The target is the lactose/cellobiose-specific IIB subunit of a phosphotransferase system from the Terrabacteria group.

Target sequence: MKILAVCGSGLGSSFMVEMNIKNVLKEIGAAGVEVDHSDLGGATPGAADLFIAGRDIAMGMTHLKGVVELENLLDKKELKEKLEEALRKRNVI

Starting minibinder: SRREEDIRRLREFIRALRNVLDELEREGDGDETRRHRRQGEFLLDQAQRYLRSLENGDDAAFDAVRDFLA

Predicted starting complex, target first:
Amino acid sequence: MKILAVCGSGLGSSFMVEMNIKNVLKEIGAAGVEVDHSDLGGATPGAADLFIAGRDIAMGMTHLKGVVELENLLDKKELKEKLEEALRKRNVI
Amino acid sequence: SRREEDIRRLREFIRALRNVLDELEREGDGDETRRHRRQGEFLLDQAQRYLRSLENGDDAAFDAVRDFLA
């Protein structure tokens, strides 16, 4: 299972989203999940099983499956709720 | 205003980053944790420098802040 955080080119946003995803995975006990980050250009079919993106970036990802859209990339509670749902649907947790 | 929004977003980022660094401090001494701590500290320093520039009225910093938070 691979999760790709899809951000703008910003170093700050990319780091924070990746760290928050890793922390949430630890909190919910999801093992064996690989996390990486990319800009929109790297978000291609087959690049990951699940894509995490903010609203503006997700507008460019309508051709992909498994896109989880966040209203606030810094909101760990939102991330946890949406990520748990997506992983449960895929029988990862 | 746009300036006030950028400053607010940057302050929110700084607070969230400090929380991440606090969590990393509690995780011990693994190589990956040390790399993330160094990266986070670098980004915090950058964010604080940007904040000071915007607070001092340096409008040239807007594009850099938006790129950083993009």

All structures and binding outcomes here are predictions from modeling, not measurements.

Q: The binder's Glu23, in its first helix, hydrogen-bonds to target Asn23 and forms a salt bridge with target Lys76. What does the swap E23W do?

A: It is computed to be strongly favorable, and this design becomes the parent, the base for further swaps. Trp23 gives up those polar links and lies against target Lys22 and Asn23. Its broad ring probably gains more by covering this helix surface than the exposed salt bridge provided.

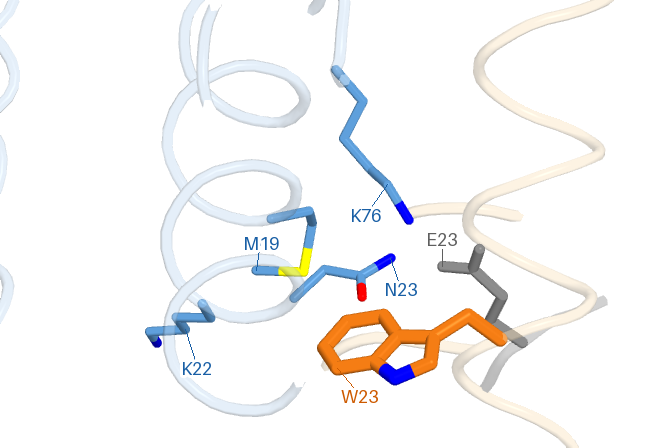
E23W, with the old side chain gray, the new one orange, and target Met19, Lys22, Asn23 and Lys76 blue. Throughout, dashed lines are the polar contacts of just the one model drawn; only those that persist from model to model count as bonds in the text.

Q: Binder Glu27 pairs with target Lys26, and the backbone of binder Leu69 hydrogen-bonds to target Ser13. How does E27N/L69P fare?

A: The pair is computed to be strongly unfavorable. Asn27 trades the salt bridge for a hydrogen bond, Pro69 touches target Leu73 instead of Ser13, and binder Phe68 loses its backbone bond to target Gly12. Proline lacks an amide hydrogen and may distort this segment, though the lost charge could also matter.

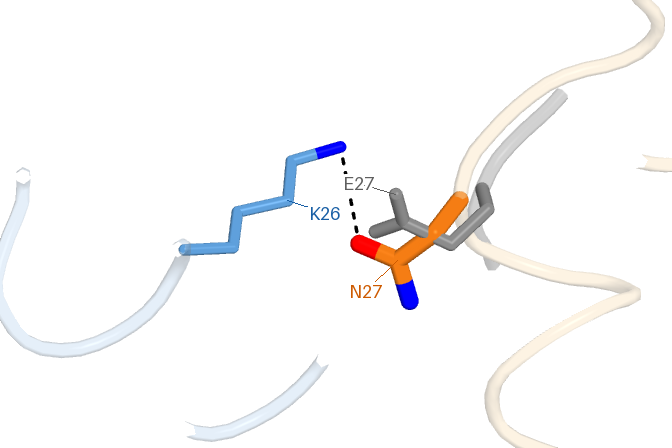
E27N beside target Lys26.

Q: Binder Ala16 touches target Leu74, while binder Phe68 rests against target Gly12 and bonds to its backbone. What about A16F/F68Y?

A: This round is computed to be unfavorable. Phe16 adds contacts with target Met16 and Asp75, Tyr68 keeps the old ones, and binder Glu12 loses its hydrogen bond to target Asn72. The contacts offer no clear explanation.

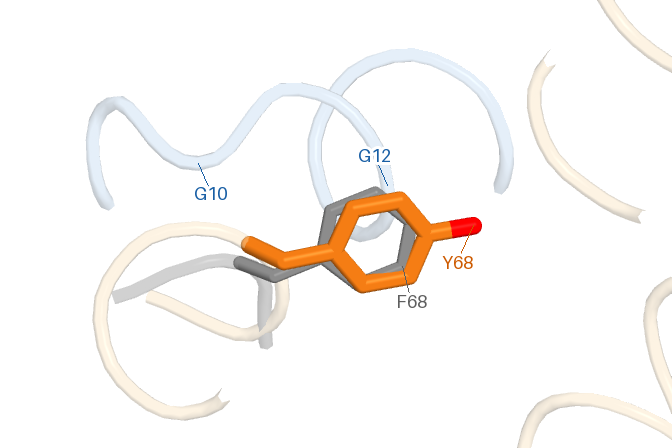
F68Y near target Gly10 and Gly12.

Q: Binder Leu24 lies against target Met19, and binder Leu69 has its backbone bond to target Ser13. What follows from L24M/L69S?

A: A strongly unfavorable result is computed. Met24 reaches target Phe15 as well as Met19, but Ser69 only grazes target Ser13. A small polar residue may support the binder's tail less well.

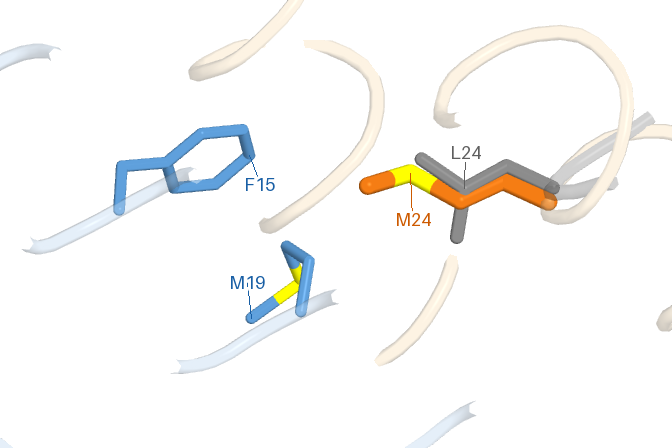
L24M with target Phe15 and Met19.

Q: Binder Leu43, in the second helix, contacts target Leu11 and Phe15. The backbone of the binder's terminal Ala70 bonds to target Gly10 and Ser13. How does L43V/A70S compare with the parent?

A: It is computed to be favorable, and both swaps carry forward. Val43 keeps the same partners, while Ser70 hydrogen-bonds to the backbone of target Gly8 and touches target Ile57. Among other shifts, binder Phe42 meets target Leu11. The hydroxyl may anchor the tail, but this round cannot divide the credit.

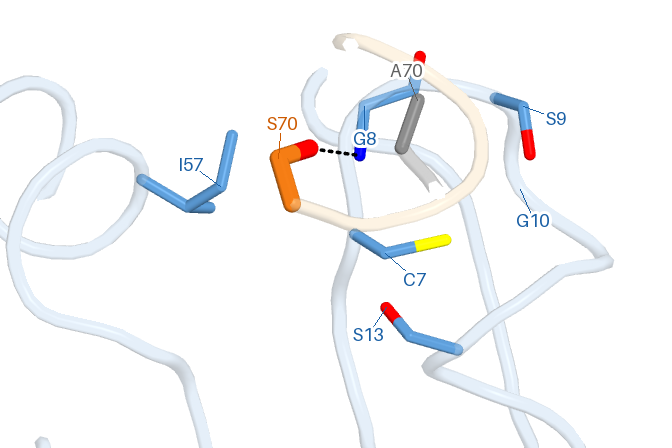
A70S among target Gly8, Gly10, Ser13 and Ile57.

Q: Binder Leu17 sits against target Phe15 and Met16, and binder Glu32 forms a salt bridge with target Lys22. What happens with L17H/E32Y?

A: The change is computed to be very unfavorable. His17 loses target Met16, Tyr32 makes only a hydrogen bond to target Lys22, and binder His36 lets go of that lysine. Polarity in a greasy patch and the missing charge are both plausible costs.

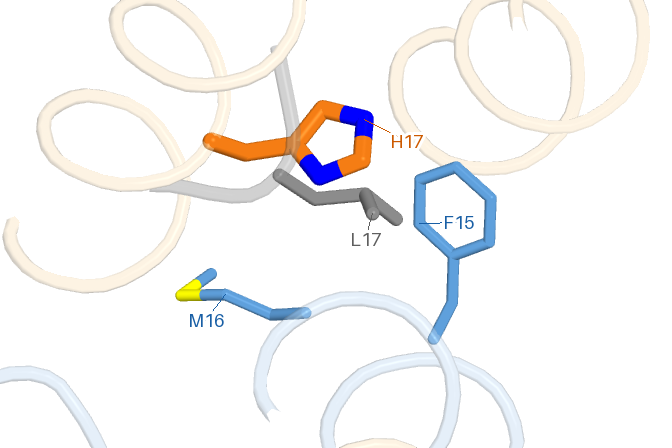
L17H beside target Phe15 and Met16.

Q: Binder Ser70 bonds to target Gly8 and touches target Ile57. What does the reversal S70A do?

A: On its own, it is computed to be unfavorable, so serine stays. Ala70 still touches the isoleucine but loses the hydrogen bond, suggesting that the hydroxyl itself contributes.

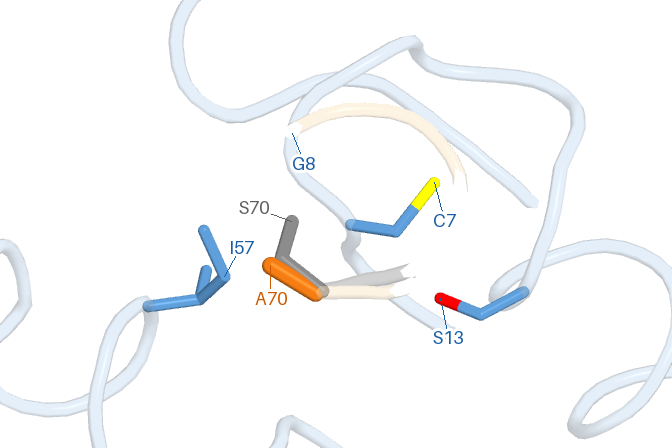
S70A near target Gly8, Ser13 and Ile57.

Q: Binder His36 contacts target Met19 and hydrogen-bonds to target Lys22. Binder Phe68 covers target Gly12 and shares a backbone bond with target Ser13. What is the effect of H36N/F68H?

A: The computed effect is strongly unfavorable. Asn36 touches target Phe15 and Met19 but misses the lysine, and His68 merely brushes target Gly10 and Leu11. Binder Phe42 and Val43 also leave target Leu11, so the disturbance appears to spread.

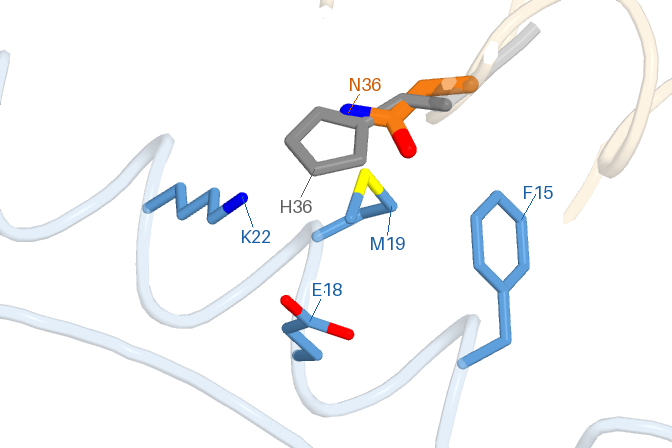
H36N with target Phe15, Glu18, Met19 and Lys22.

Q: In the parent, binder Trp23 spans target Met19, Lys22 and Asn23, and binder Asp67 bonds backbone to backbone with target Gly8 and Ser9. How does W23F/D67N turn out?

A: It is computed to be unfavorable by a wide margin. Phe23 retains only target Asn23, and Asn67 touches target Gly8 without the backbone bonds. The smaller ring, the loosened tail or both could be responsible.

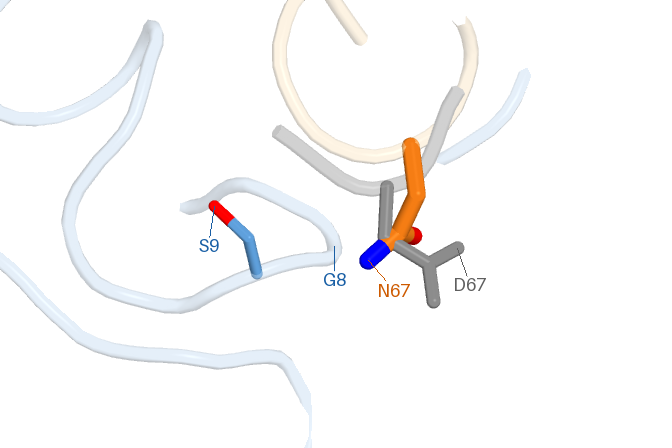
D67N beside target Gly8 and Ser9.

Q: Binder Glu12 now just grazes target Leu74, while binder Leu17 contacts target Phe15 and Met16. What comes of E12A/L17M?

A: This pair is computed to be favorable and joins the parent. Both positions keep their partners, so the contacts do not explain the gain. Flexible methionine may fit the patch better, or shedding a little-used charge may help.

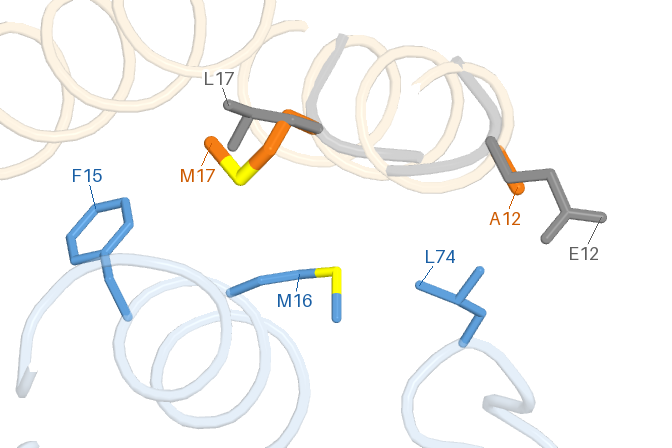
L17M and E12A with target Phe15, Met16 and Leu74.

Q: Binder Val20 touches target Met19, and binder Ser70 engages target Gly8 and Ile57. Where does V20L/S70E lead?

A: The outcome is computed to be unfavorable. Leu20 adds target Met16, but Glu70 loses serine's contacts and sits near target Asp56. Repulsion between these acids is a likely cost.

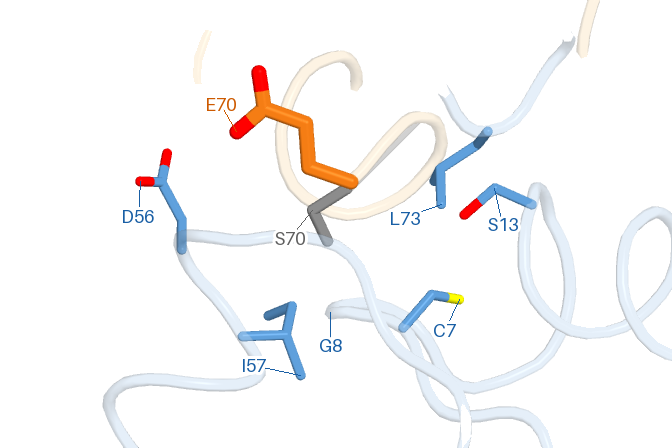
S70E near target Gly8, Asp56 and Ile57.

Q: Binder Phe13 lies across target Gly12, Ser13 and Met16, while binder Gly40 scarcely reaches target Phe15. What does F13N/G40L do?

A: It is computed to be strongly unfavorable. No reliable bound arrangement emerges, so new contacts cannot be described. Removing the ring might leave a gap, and leucine might crowd the space beside the target phenylalanine.

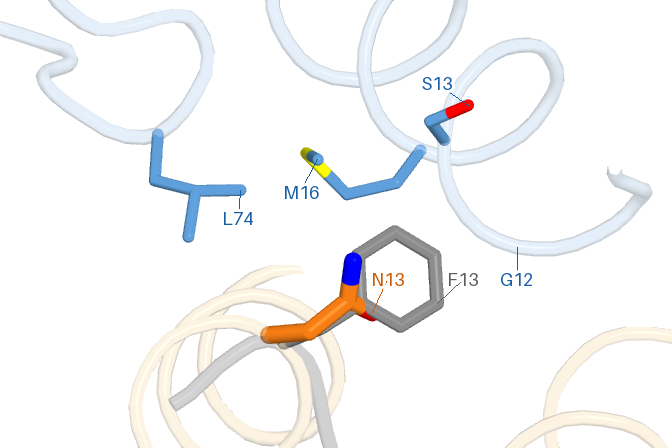
F13N with target Gly12, Ser13, Met16 and Leu74.

Q: Binder Glu27 both leans on target Lys26 and pairs with its charge, and binder Val43 touches target Leu11 and Phe15. How about E27D/V43M?

A: Together they are computed to be very unfavorable. Asp27 keeps the salt bridge without the packing, Met43 loses target Phe15, and binder Phe42 leaves target Leu11. Side-chain length and shape seem to matter even when the chemical class is preserved.

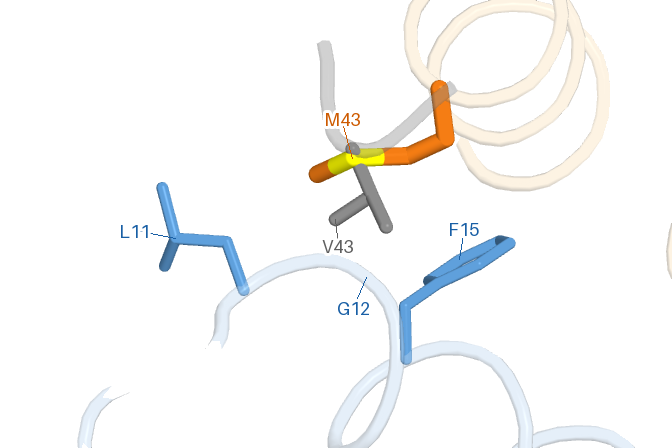
V43M beside target Leu11, Gly12 and Phe15.

Q: Binder Leu24 meets target Met19, and binder Phe68 engages target Gly12 and Ser13. What results from L24V/F68Y?

A: This round is computed to be strongly unfavorable. The shorter Val24 hardly reaches the methionine. Tyr68 stays on target Gly12 but loses the backbone bond to target Ser13, and binder Asp67 loses its own to target Ser9. Thinner packing and a shifted tail may both contribute.

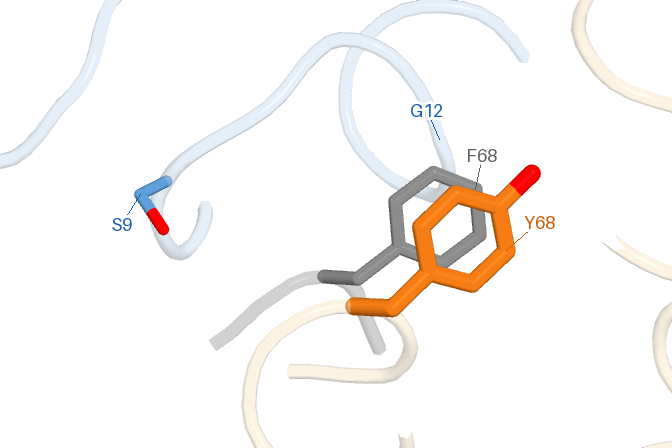
F68Y near target Ser9 and Gly12.

Q: Binder Trp23 rests on target Lys22 and Asn23, with binder Phe68 at target Gly12 and Ser13. How does W23Y/F68K fare?

A: A large unfavorable change is computed. Tyr23 keeps tryptophan's partners, but Lys68 moves to target Gly10, and binder His36 loses target Lys22. Lysine probably replaces a flat ring poorly, although the smaller ring at 23 may also cost something.

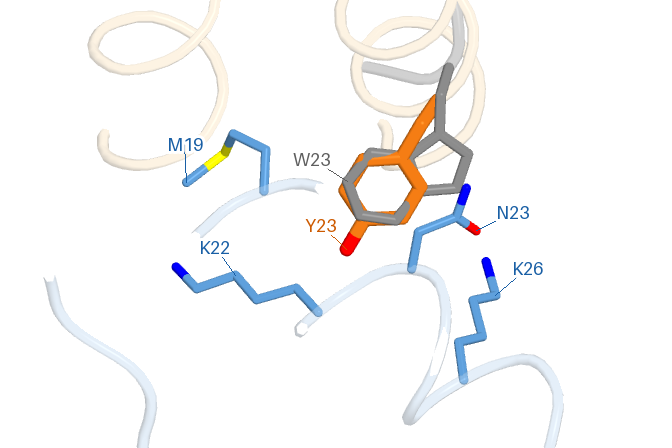
W23Y with target Met19, Lys22, Asn23 and Lys26.

Q: Binder Gln39 touches target Phe15, and binder Trp23 sits as before. What happens with W23F/Q39E?

A: The combination is computed to be unfavorable. Phe23 keeps target Lys22 and Asn23, while Glu39 adds target Leu11 and a hydrogen bond to target His37. The contacts alone do not account for this; less ring surface or a charge beside hydrophobic residues might.

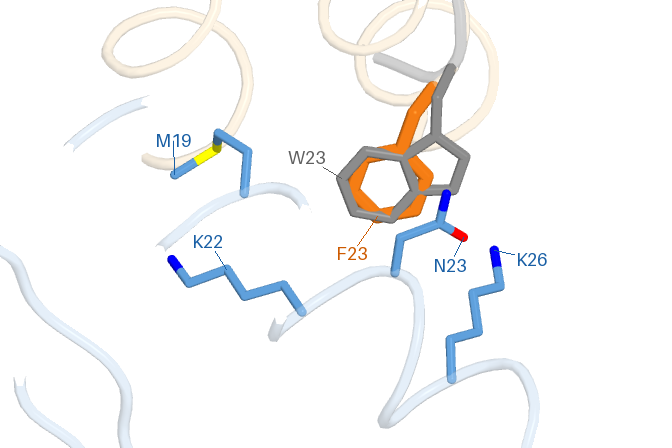
W23F beside target Met19, Lys22, Asn23 and Lys26.

Q: With binder Phe13 on target Gly12, Ser13 and Met16, and binder Gln39 on target Phe15, what does F13N/Q39Y bring?

A: It is computed to be strongly unfavorable. Asn13 hydrogen-bonds to the backbone of target Gly12 but loses the ring's packing, while Tyr39 stays on target Phe15. Both rounds containing F13N fare badly, which suggests that the ring matters, though neither isolates it.

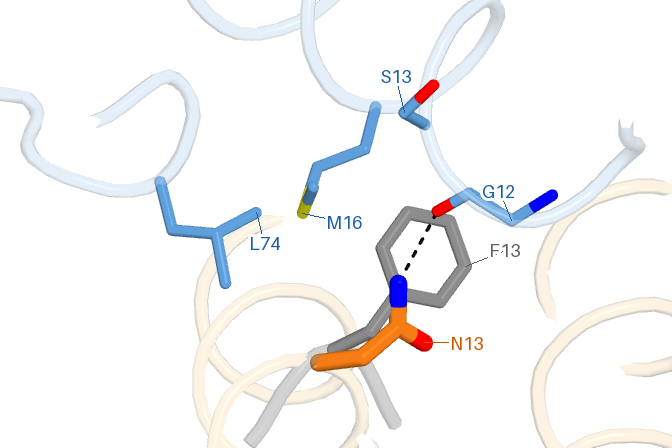
F13N near target Gly12, Ser13, Met16 and Leu74.

The best design overall carries E12A/L17M/E23W/L43V/A70S and is computed to be far more favorable than the start, with a confidently predicted interface.

Final sequence: SRREEDIRRLRAFIRAMRNVLDWLEREGDGDETRRHRRQGEFVLDQAQRYLRSLENGDDAAFDAVRDFLS

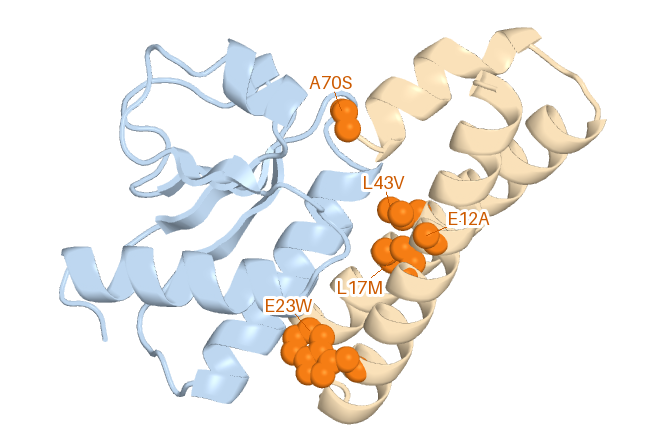
The final complex, with the target pale blue, the binder pale orange and side chains that differ from the start as orange spheres.

The predictions favor a binder that covers target Leu11, Phe15, Met16 and Met19 with well-fitted hydrophobic side chains, here the binder's Phe13, Met17, Val20, Leu24, Phe42 and Val43. The clearest individual preferences are tryptophan at binder position 23, against target Lys22 and Asn23, and serine at 70, bonding to target Gly8. The favored design also keeps binder Glu27 at target Lys26, binder Glu32 and His36 at target Lys22, and the backbones of binder Asp67 and Phe68 bonded to target Gly8, Ser9 and Ser13.

Less certainly, because the evidence comes from paired swaps, the predictions disfavor polar residues at binder positions 13 and 17, smaller rings at 23, shorter side chains at 27, replacements for Phe68 or Leu69, and an acid at 70.